Q: How does a binder grip a surface where acidic side chains, which favor water, lie beside small nonpolar patches? The target is N-acetylglutamate synthase from Burkholderiales, and the binder is a 65-residue minibinder.

Target: MKIRRGLECEAPLLTEIANKAKAHWPYTQAQLQAWREDLTITGSYVAQALTYVAEIDGSIAGFHSVLPTDAVTWALEHLWVAPDYMRRGVGRVLLRHAAALAAGHGVKHLTIDAEPYAEPFYLACGAQRIGTVAAPLDGEPLRQRPQMLLTTSCNLARQ

Starting binder: VRLLFRFNRSAIADYLRRKARRYARSHFSGDDRAEALAEVDRLFEKYRDNPEELQRALDELFRRR

A: It must compensate for the water it displaces by complementing both charge and shape. All structures and binding effects here are computed, not measured. Each round modifies the reference, the best design so far, which initially meets the target through its first helix.

Q: What does Asp14His+Arg22Tyr+Arg25Tyr do?

A: Asp14 hydrogen-bonds to target Gln48, while Arg22 forms salt bridges with target Asp38 and Asp113, and Arg25 with target Glu37 and Asp38. The combination is expected to reduce affinity sharply. No reliable pose emerges; lost charge pairing is a plausible cause.

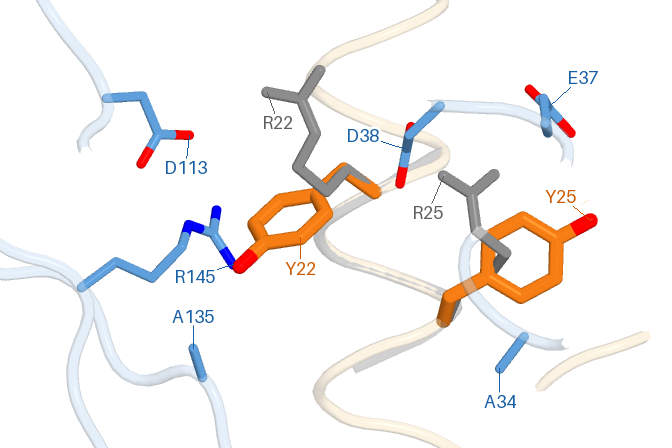
Arg22Tyr+Arg25Tyr is overlaid on the reference pose near target Glu37, Asp38 and Asp113, with old side chains gray, new ones orange and target residues blue. Dashes in these pictures mark polar contacts in a single prediction; the discussion ignores those that don't recur across predictions.

Q: And Asn8Gln?

A: Asn8 grazes target Pro68. Lengthening it is expected to reduce affinity. The binder's placement becomes uncertain, and so faint a contact offers little explanation.

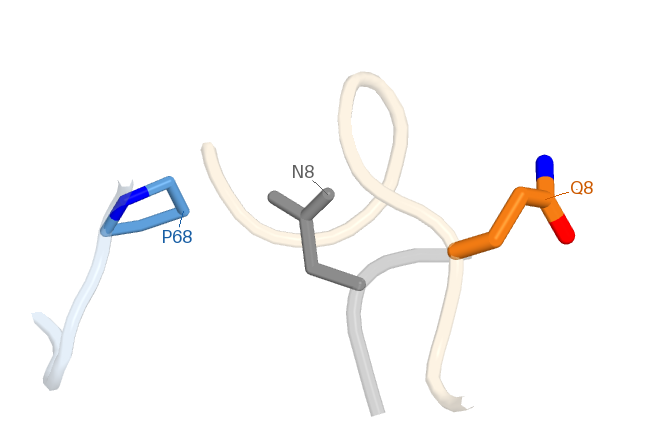
Asn8Gln is shown with target Pro68.

Q: What about Arg9Tyr+Asp14Glu+His27Phe?

A: Arg9 has no stable partner, and Asp14 bonds to target Gln48. His27 rests against target Ala134 and Pro136, hydrogen-bonding to the alanine's backbone. Affinity is expected to be greatly reduced. Without a dependable pose, no single substitution can be blamed.

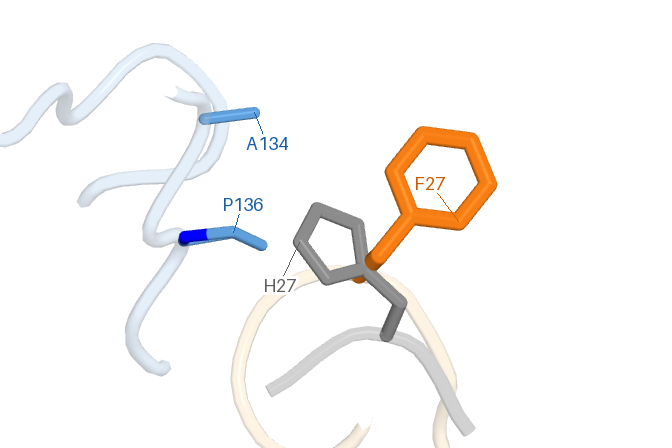
His27Phe appears beside target Ala134 and Pro136.

Q: How does Ala11Tyr fare?

A: Ala11 touches target Gln48. Tyrosine is expected to reduce affinity. It keeps that contact and hydrogen-bonds to target Ser44, while binder Ser26 reaches target Pro136. However, binder Arg18 and Arg22 lose their packing against target Tyr45 and Arg145 respectively, suggesting that the ring unsettles the helix.

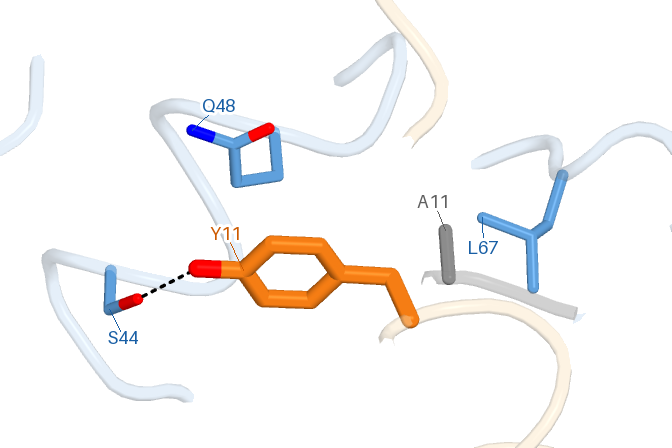
Ala11Tyr is shown with target Ser44, Gln48 and Leu67.

Q: What follows from Ile12Ala+Arg18Val+Ser26Thr?

A: Ile12 meets target Thr69, and Ser26 skims target Ala135, Pro136 and Arg145. Arg18 lies against target Tyr45 and pairs with target Glu77. A large reduction in affinity is expected. The pose is unresolved, possibly in part because valine cannot form a salt bridge.

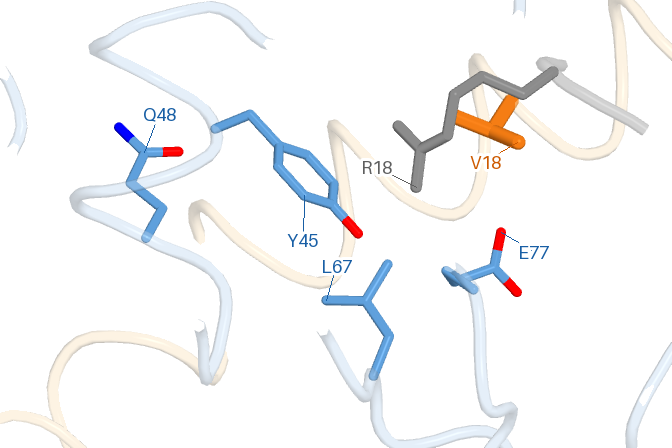
Arg18Val appears with target Tyr45 and Glu77.

Q: And Tyr15Phe?

A: Tyr15 nestles against target Leu67, Thr69, Ala75 and Glu77. Affinity is expected to stay about the same, so the reference stands. Phenylalanine keeps these contacts, implying that the hydroxyl adds little.

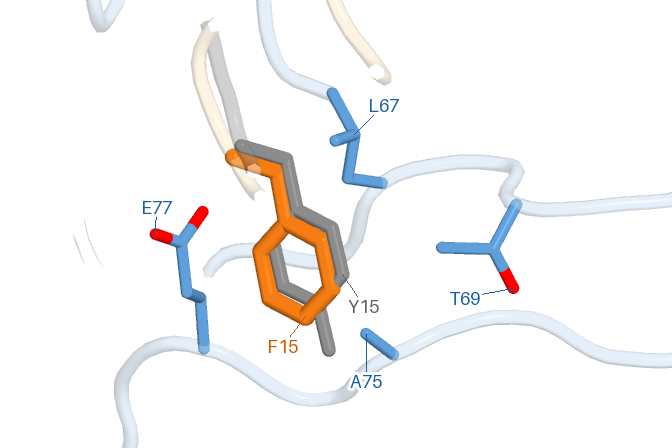
Tyr15Phe is drawn among target Leu67, Thr69, Ala75 and Glu77.

Q: What about His27Met?

A: His27 contacts target Ala134 and Pro136, with that backbone hydrogen bond. Methionine is expected to enhance affinity, and this variant becomes the reference. The bond goes but the packing remains, so a flexible nonpolar chain probably suits this patch better and costs less to strip of water.

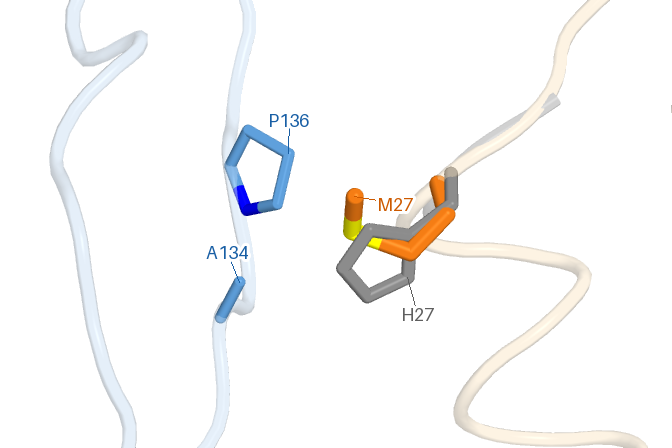
His27Met appears beside target Ala134 and Pro136.

Q: What does Arg18Thr do?

A: Arg18 engages target Tyr45 and Glu77. Threonine is expected to reduce affinity severely. No convincing pose results, presumably because a short, neutral side chain replaces neither arginine's reach nor its charge.

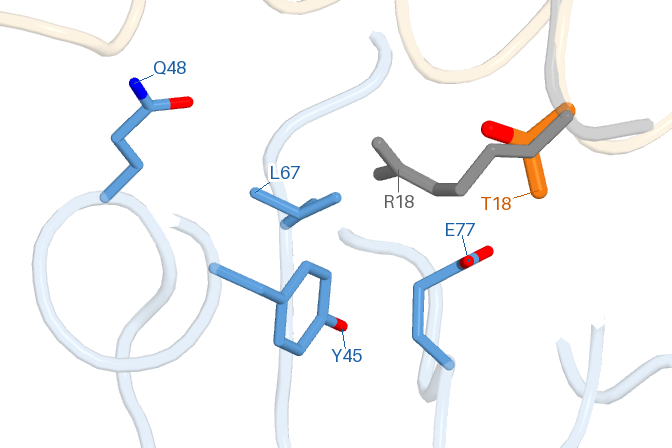
Arg18Thr is shown with target Tyr45 and Glu77.

Q: And Ala11Met+Asp14Asn+Arg25Trp?

A: Ala11 and Asp14 contact target Gln48, and Arg25 pairs with target Glu37 and Asp38. Together the substitutions are expected to reduce affinity greatly. The geometry is uncertain; losing Arg25's charge may contribute, though its effect is not isolated.

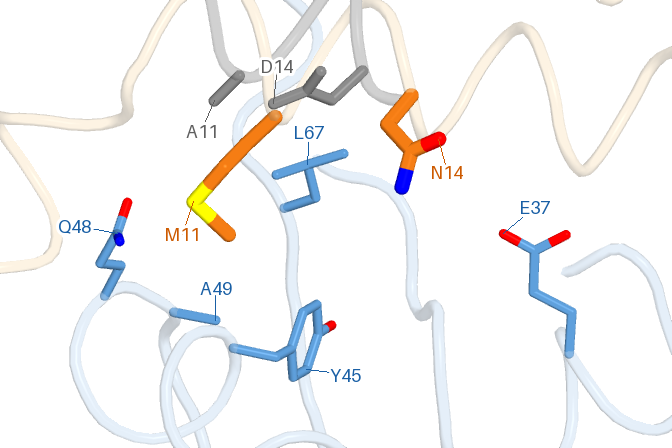
Ala11Met+Asp14Asn appears near target Tyr45, Gln48 and Leu67.

Q: How does Arg18Lys fare?

A: Arg18 still meets target Tyr45 and Glu77. Here too, sharply reduced affinity is expected, with no trustworthy pose. Lysine retains the charge, so the site probably needs arginine's longer reach or its flat, hydrogen-bonding guanidinium group.

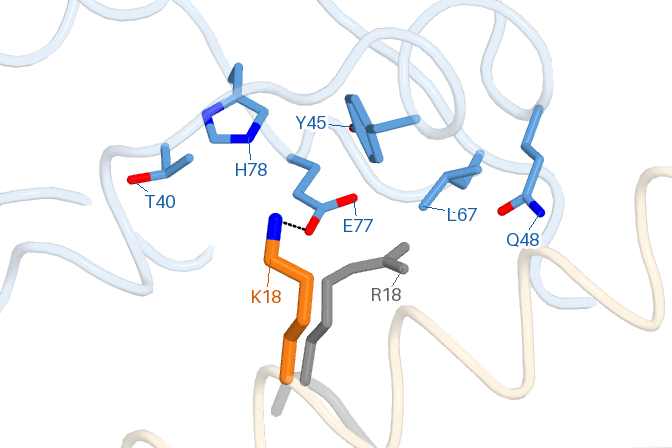
Arg18Lys is drawn with target Tyr45, Glu77 and His78.

Q: What about Asp14Asn+Tyr15Gln+Arg22Glu?

A: Asp14 bonds to target Gln48, Tyr15 covers the patch around target Leu67, and Arg22 pairs with target Asp38 and Asp113. This set is expected to reduce affinity steeply. The binder finds no clear placement; removing the ring and setting a negative charge among acids could both hurt.

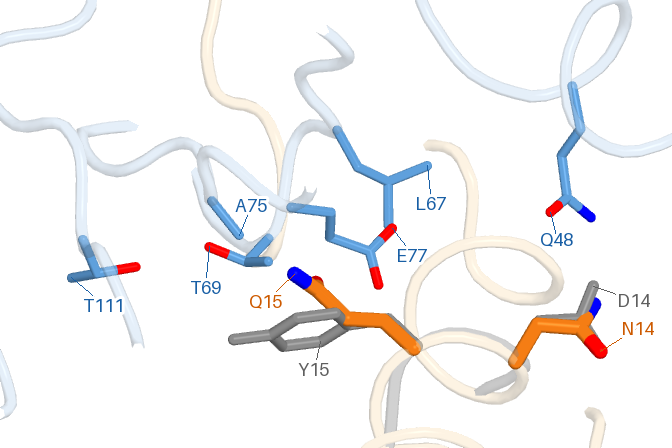
Asp14Asn+Tyr15Gln is overlaid on the reference pose near target Gln48, Leu67 and Glu77.

Q: And Asn8Gln+Ala11Leu+Ile12Ala?

A: In the reference, Asn8 lacks a steady contact, Ala11 touches target Gln48, and Ile12 only brushes target Pro68 and Thr69. The combination is expected to enhance affinity and joins Met27 in the new reference.

The pose shifts: Gln8 meets target Pro68, Leu11 spans target Gln48 and Leu67, and Ala12 settles against target Thr69. Binder Leu4 and Lys19 gain contacts with target Asp70 and Asp113 respectively, while binder Asp14 loses its hydrogen bond. More bulk at 11 and less at 12 may reseat the helix. No substitution earns sole credit, and Asn8Gln alone is unfavorable in the starting binder, so context appears to matter.

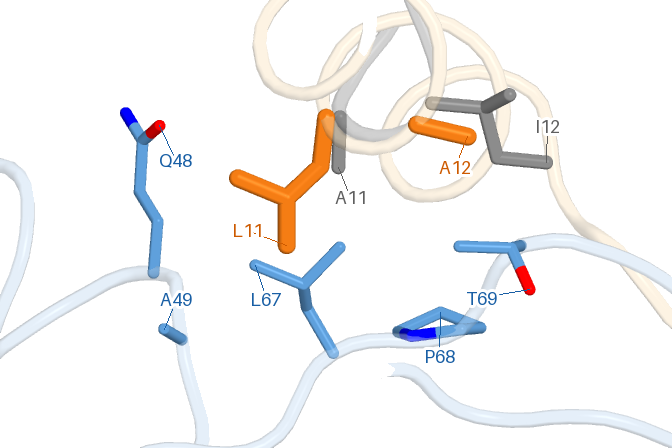
Ala11Leu+Ile12Ala is shown with target Gln48, Leu67, Pro68 and Thr69.

Q: What does Val1Leu+Tyr23Ile+Arg25Lys do?

A: Val1, in the opening loop, grazes target Ala71, and Tyr23 skims target Ala134. Arg25 pairs with target Glu37 and Asp38. Reduced affinity is expected. Leu1 stays marginal and Ile23 reaches target Val133, but Lys25 loses the salt bridges and binder Met27 leaves target Ala134. Those losses probably outweigh the gain.

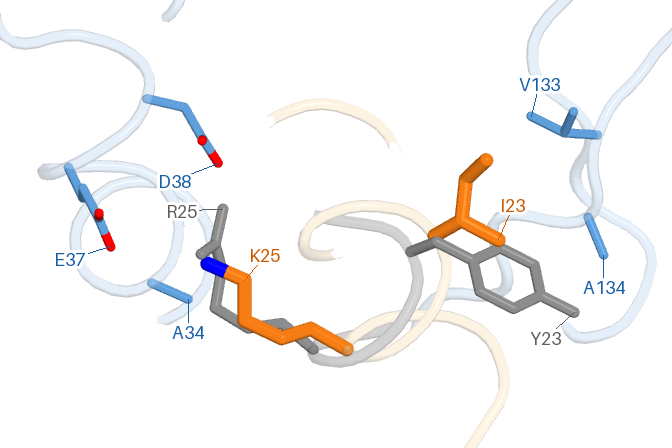
Tyr23Ile+Arg25Lys appears with target Glu37, Asp38, Val133 and Ala134.

Q: How about Arg17Gln?

A: Arg17 has no lasting target contact. The substitution is nevertheless expected to reduce affinity greatly. Gln17 also lacks a partner, while binder Leu4, Leu11 and Arg18 lose packing against target Asp70, Leu67 and Tyr45 respectively. Direct contacts at 17 do not explain this; long-range attraction or helix support might.

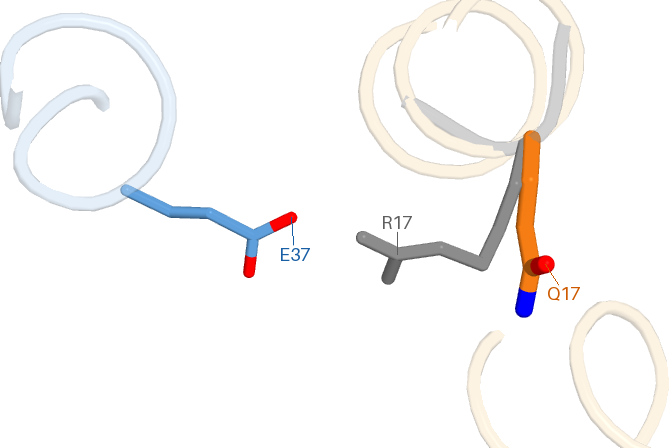
Arg17Gln is drawn with target Glu37.

Q: And Leu11Thr+Arg21Tyr+Arg22Thr?

A: Leu11 touches target Gln48 and Leu67, Arg21 pairs with target Glu37, and Arg22 with target Asp38 and Asp113. These changes are expected to reduce affinity. Thr11 meets target Leu67 and Pro68, Tyr21 finds no steady partner, and Thr22 hydrogen-bonds to target Asp38. Binder Leu4 leaves target Asp70. Binder Lys19 gains a salt bridge to target Asp113, apparently too little compensation.

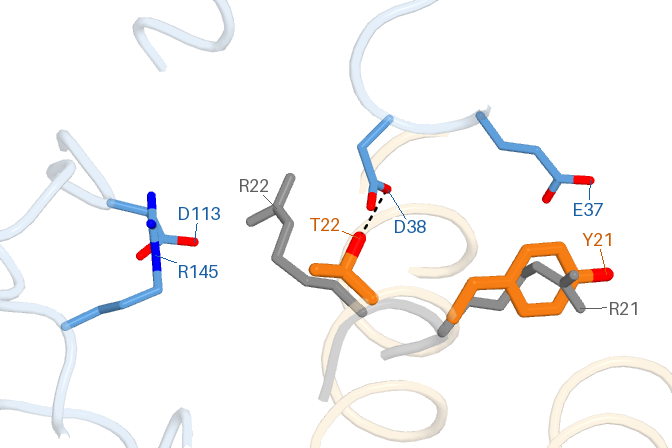
Arg21Tyr+Arg22Thr appears near target Glu37, Asp38 and Asp113.

Q: What follows from Arg22Lys?

A: Arg22 bridges target Asp38 and Asp113, near the like charge of target Arg145. Affinity is expected to be essentially unchanged, and the reference stays. Lys22 touches target Asp38 and Arg145 but forms a salt bridge only with Asp113. Binder Lys19 also pairs with that aspartate, perhaps offsetting the lost bridge and binder Leu4's departure from target Asp70.

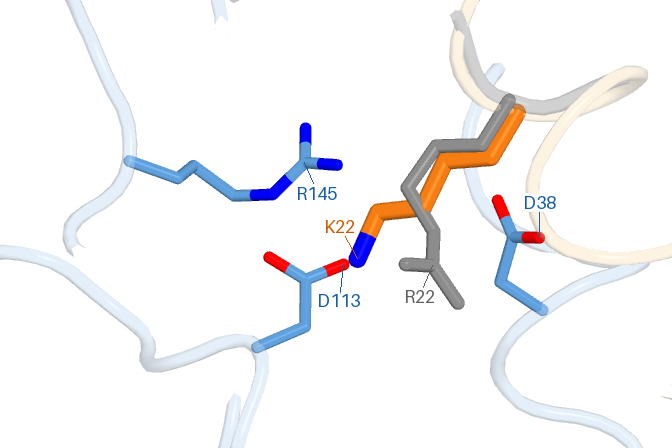
Arg22Lys is shown with target Asp38, Asp113 and Arg145.

Q: What about Leu11Phe?

A: Leu11 lies against target Gln48 and Leu67. Phenylalanine is expected to reduce affinity sharply. It keeps those contacts and adds target Tyr45, but binder Arg18 loses that tyrosine and binder Leu4 loses target Asp70. As with Ala11Tyr, a ring here may crowd Arg18.

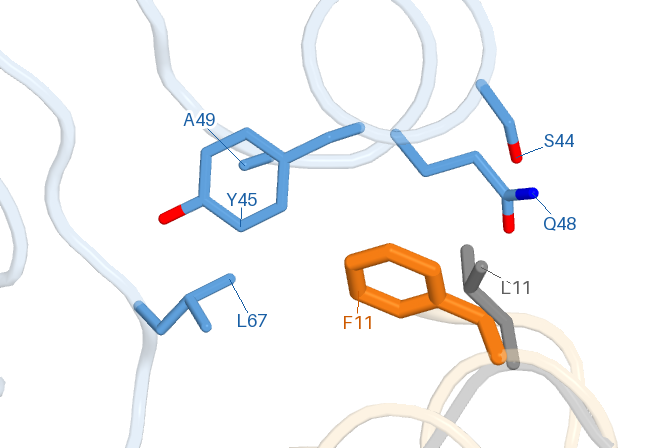
Leu11Phe appears near target Tyr45, Gln48 and Leu67, with the old binder overlaid on the new pose.

Q: Which design comes out best?

A: The one carrying Asn8Gln+Ala11Leu+Ile12Ala+His27Met, which together are expected to enhance affinity greatly over the start. Its interface is predicted with confidence.

Final binder: VRLLFRFQRSLAADYLRRKARRYARSMFSGDDRAEALAEVDRLFEKYRDNPEELQRALDELFRRR

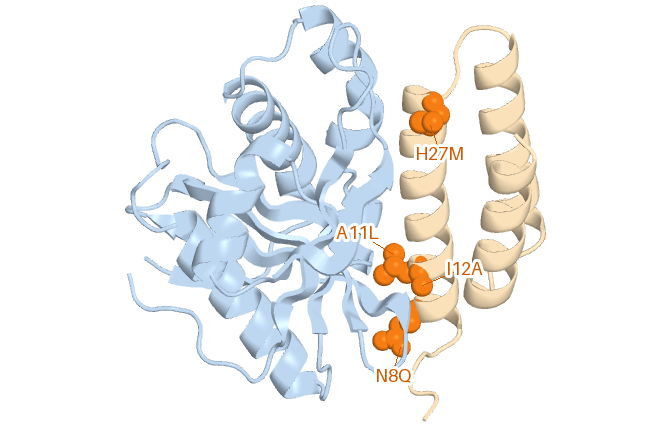
The whole complex shows the target in pale blue and the binder in pale orange, with side chains that differ from the start as orange spheres.

Q: What does this target want from a binder?

A: The predictions favor a helix presenting positive charges to the target's acids: arginine at 18 for target Glu77 and Tyr45, arginines at 21 and 25 for the patch around target Glu37 and Asp38, and arginine or lysine at 22 for target Asp113. Support for 21 and 25 comes only from combined substitutions. Binder Arg17 is also favored, despite lacking a steady contact.

For packing, they favor tyrosine or phenylalanine at 15, methionine at 27 against target Ala134 and Pro136, and binder Gln8, Leu11 and Ala12 as a set. They disfavor aromatic rings at 11, replacing Arg18 even with lysine, and combinations that strip positive charge from the binding face.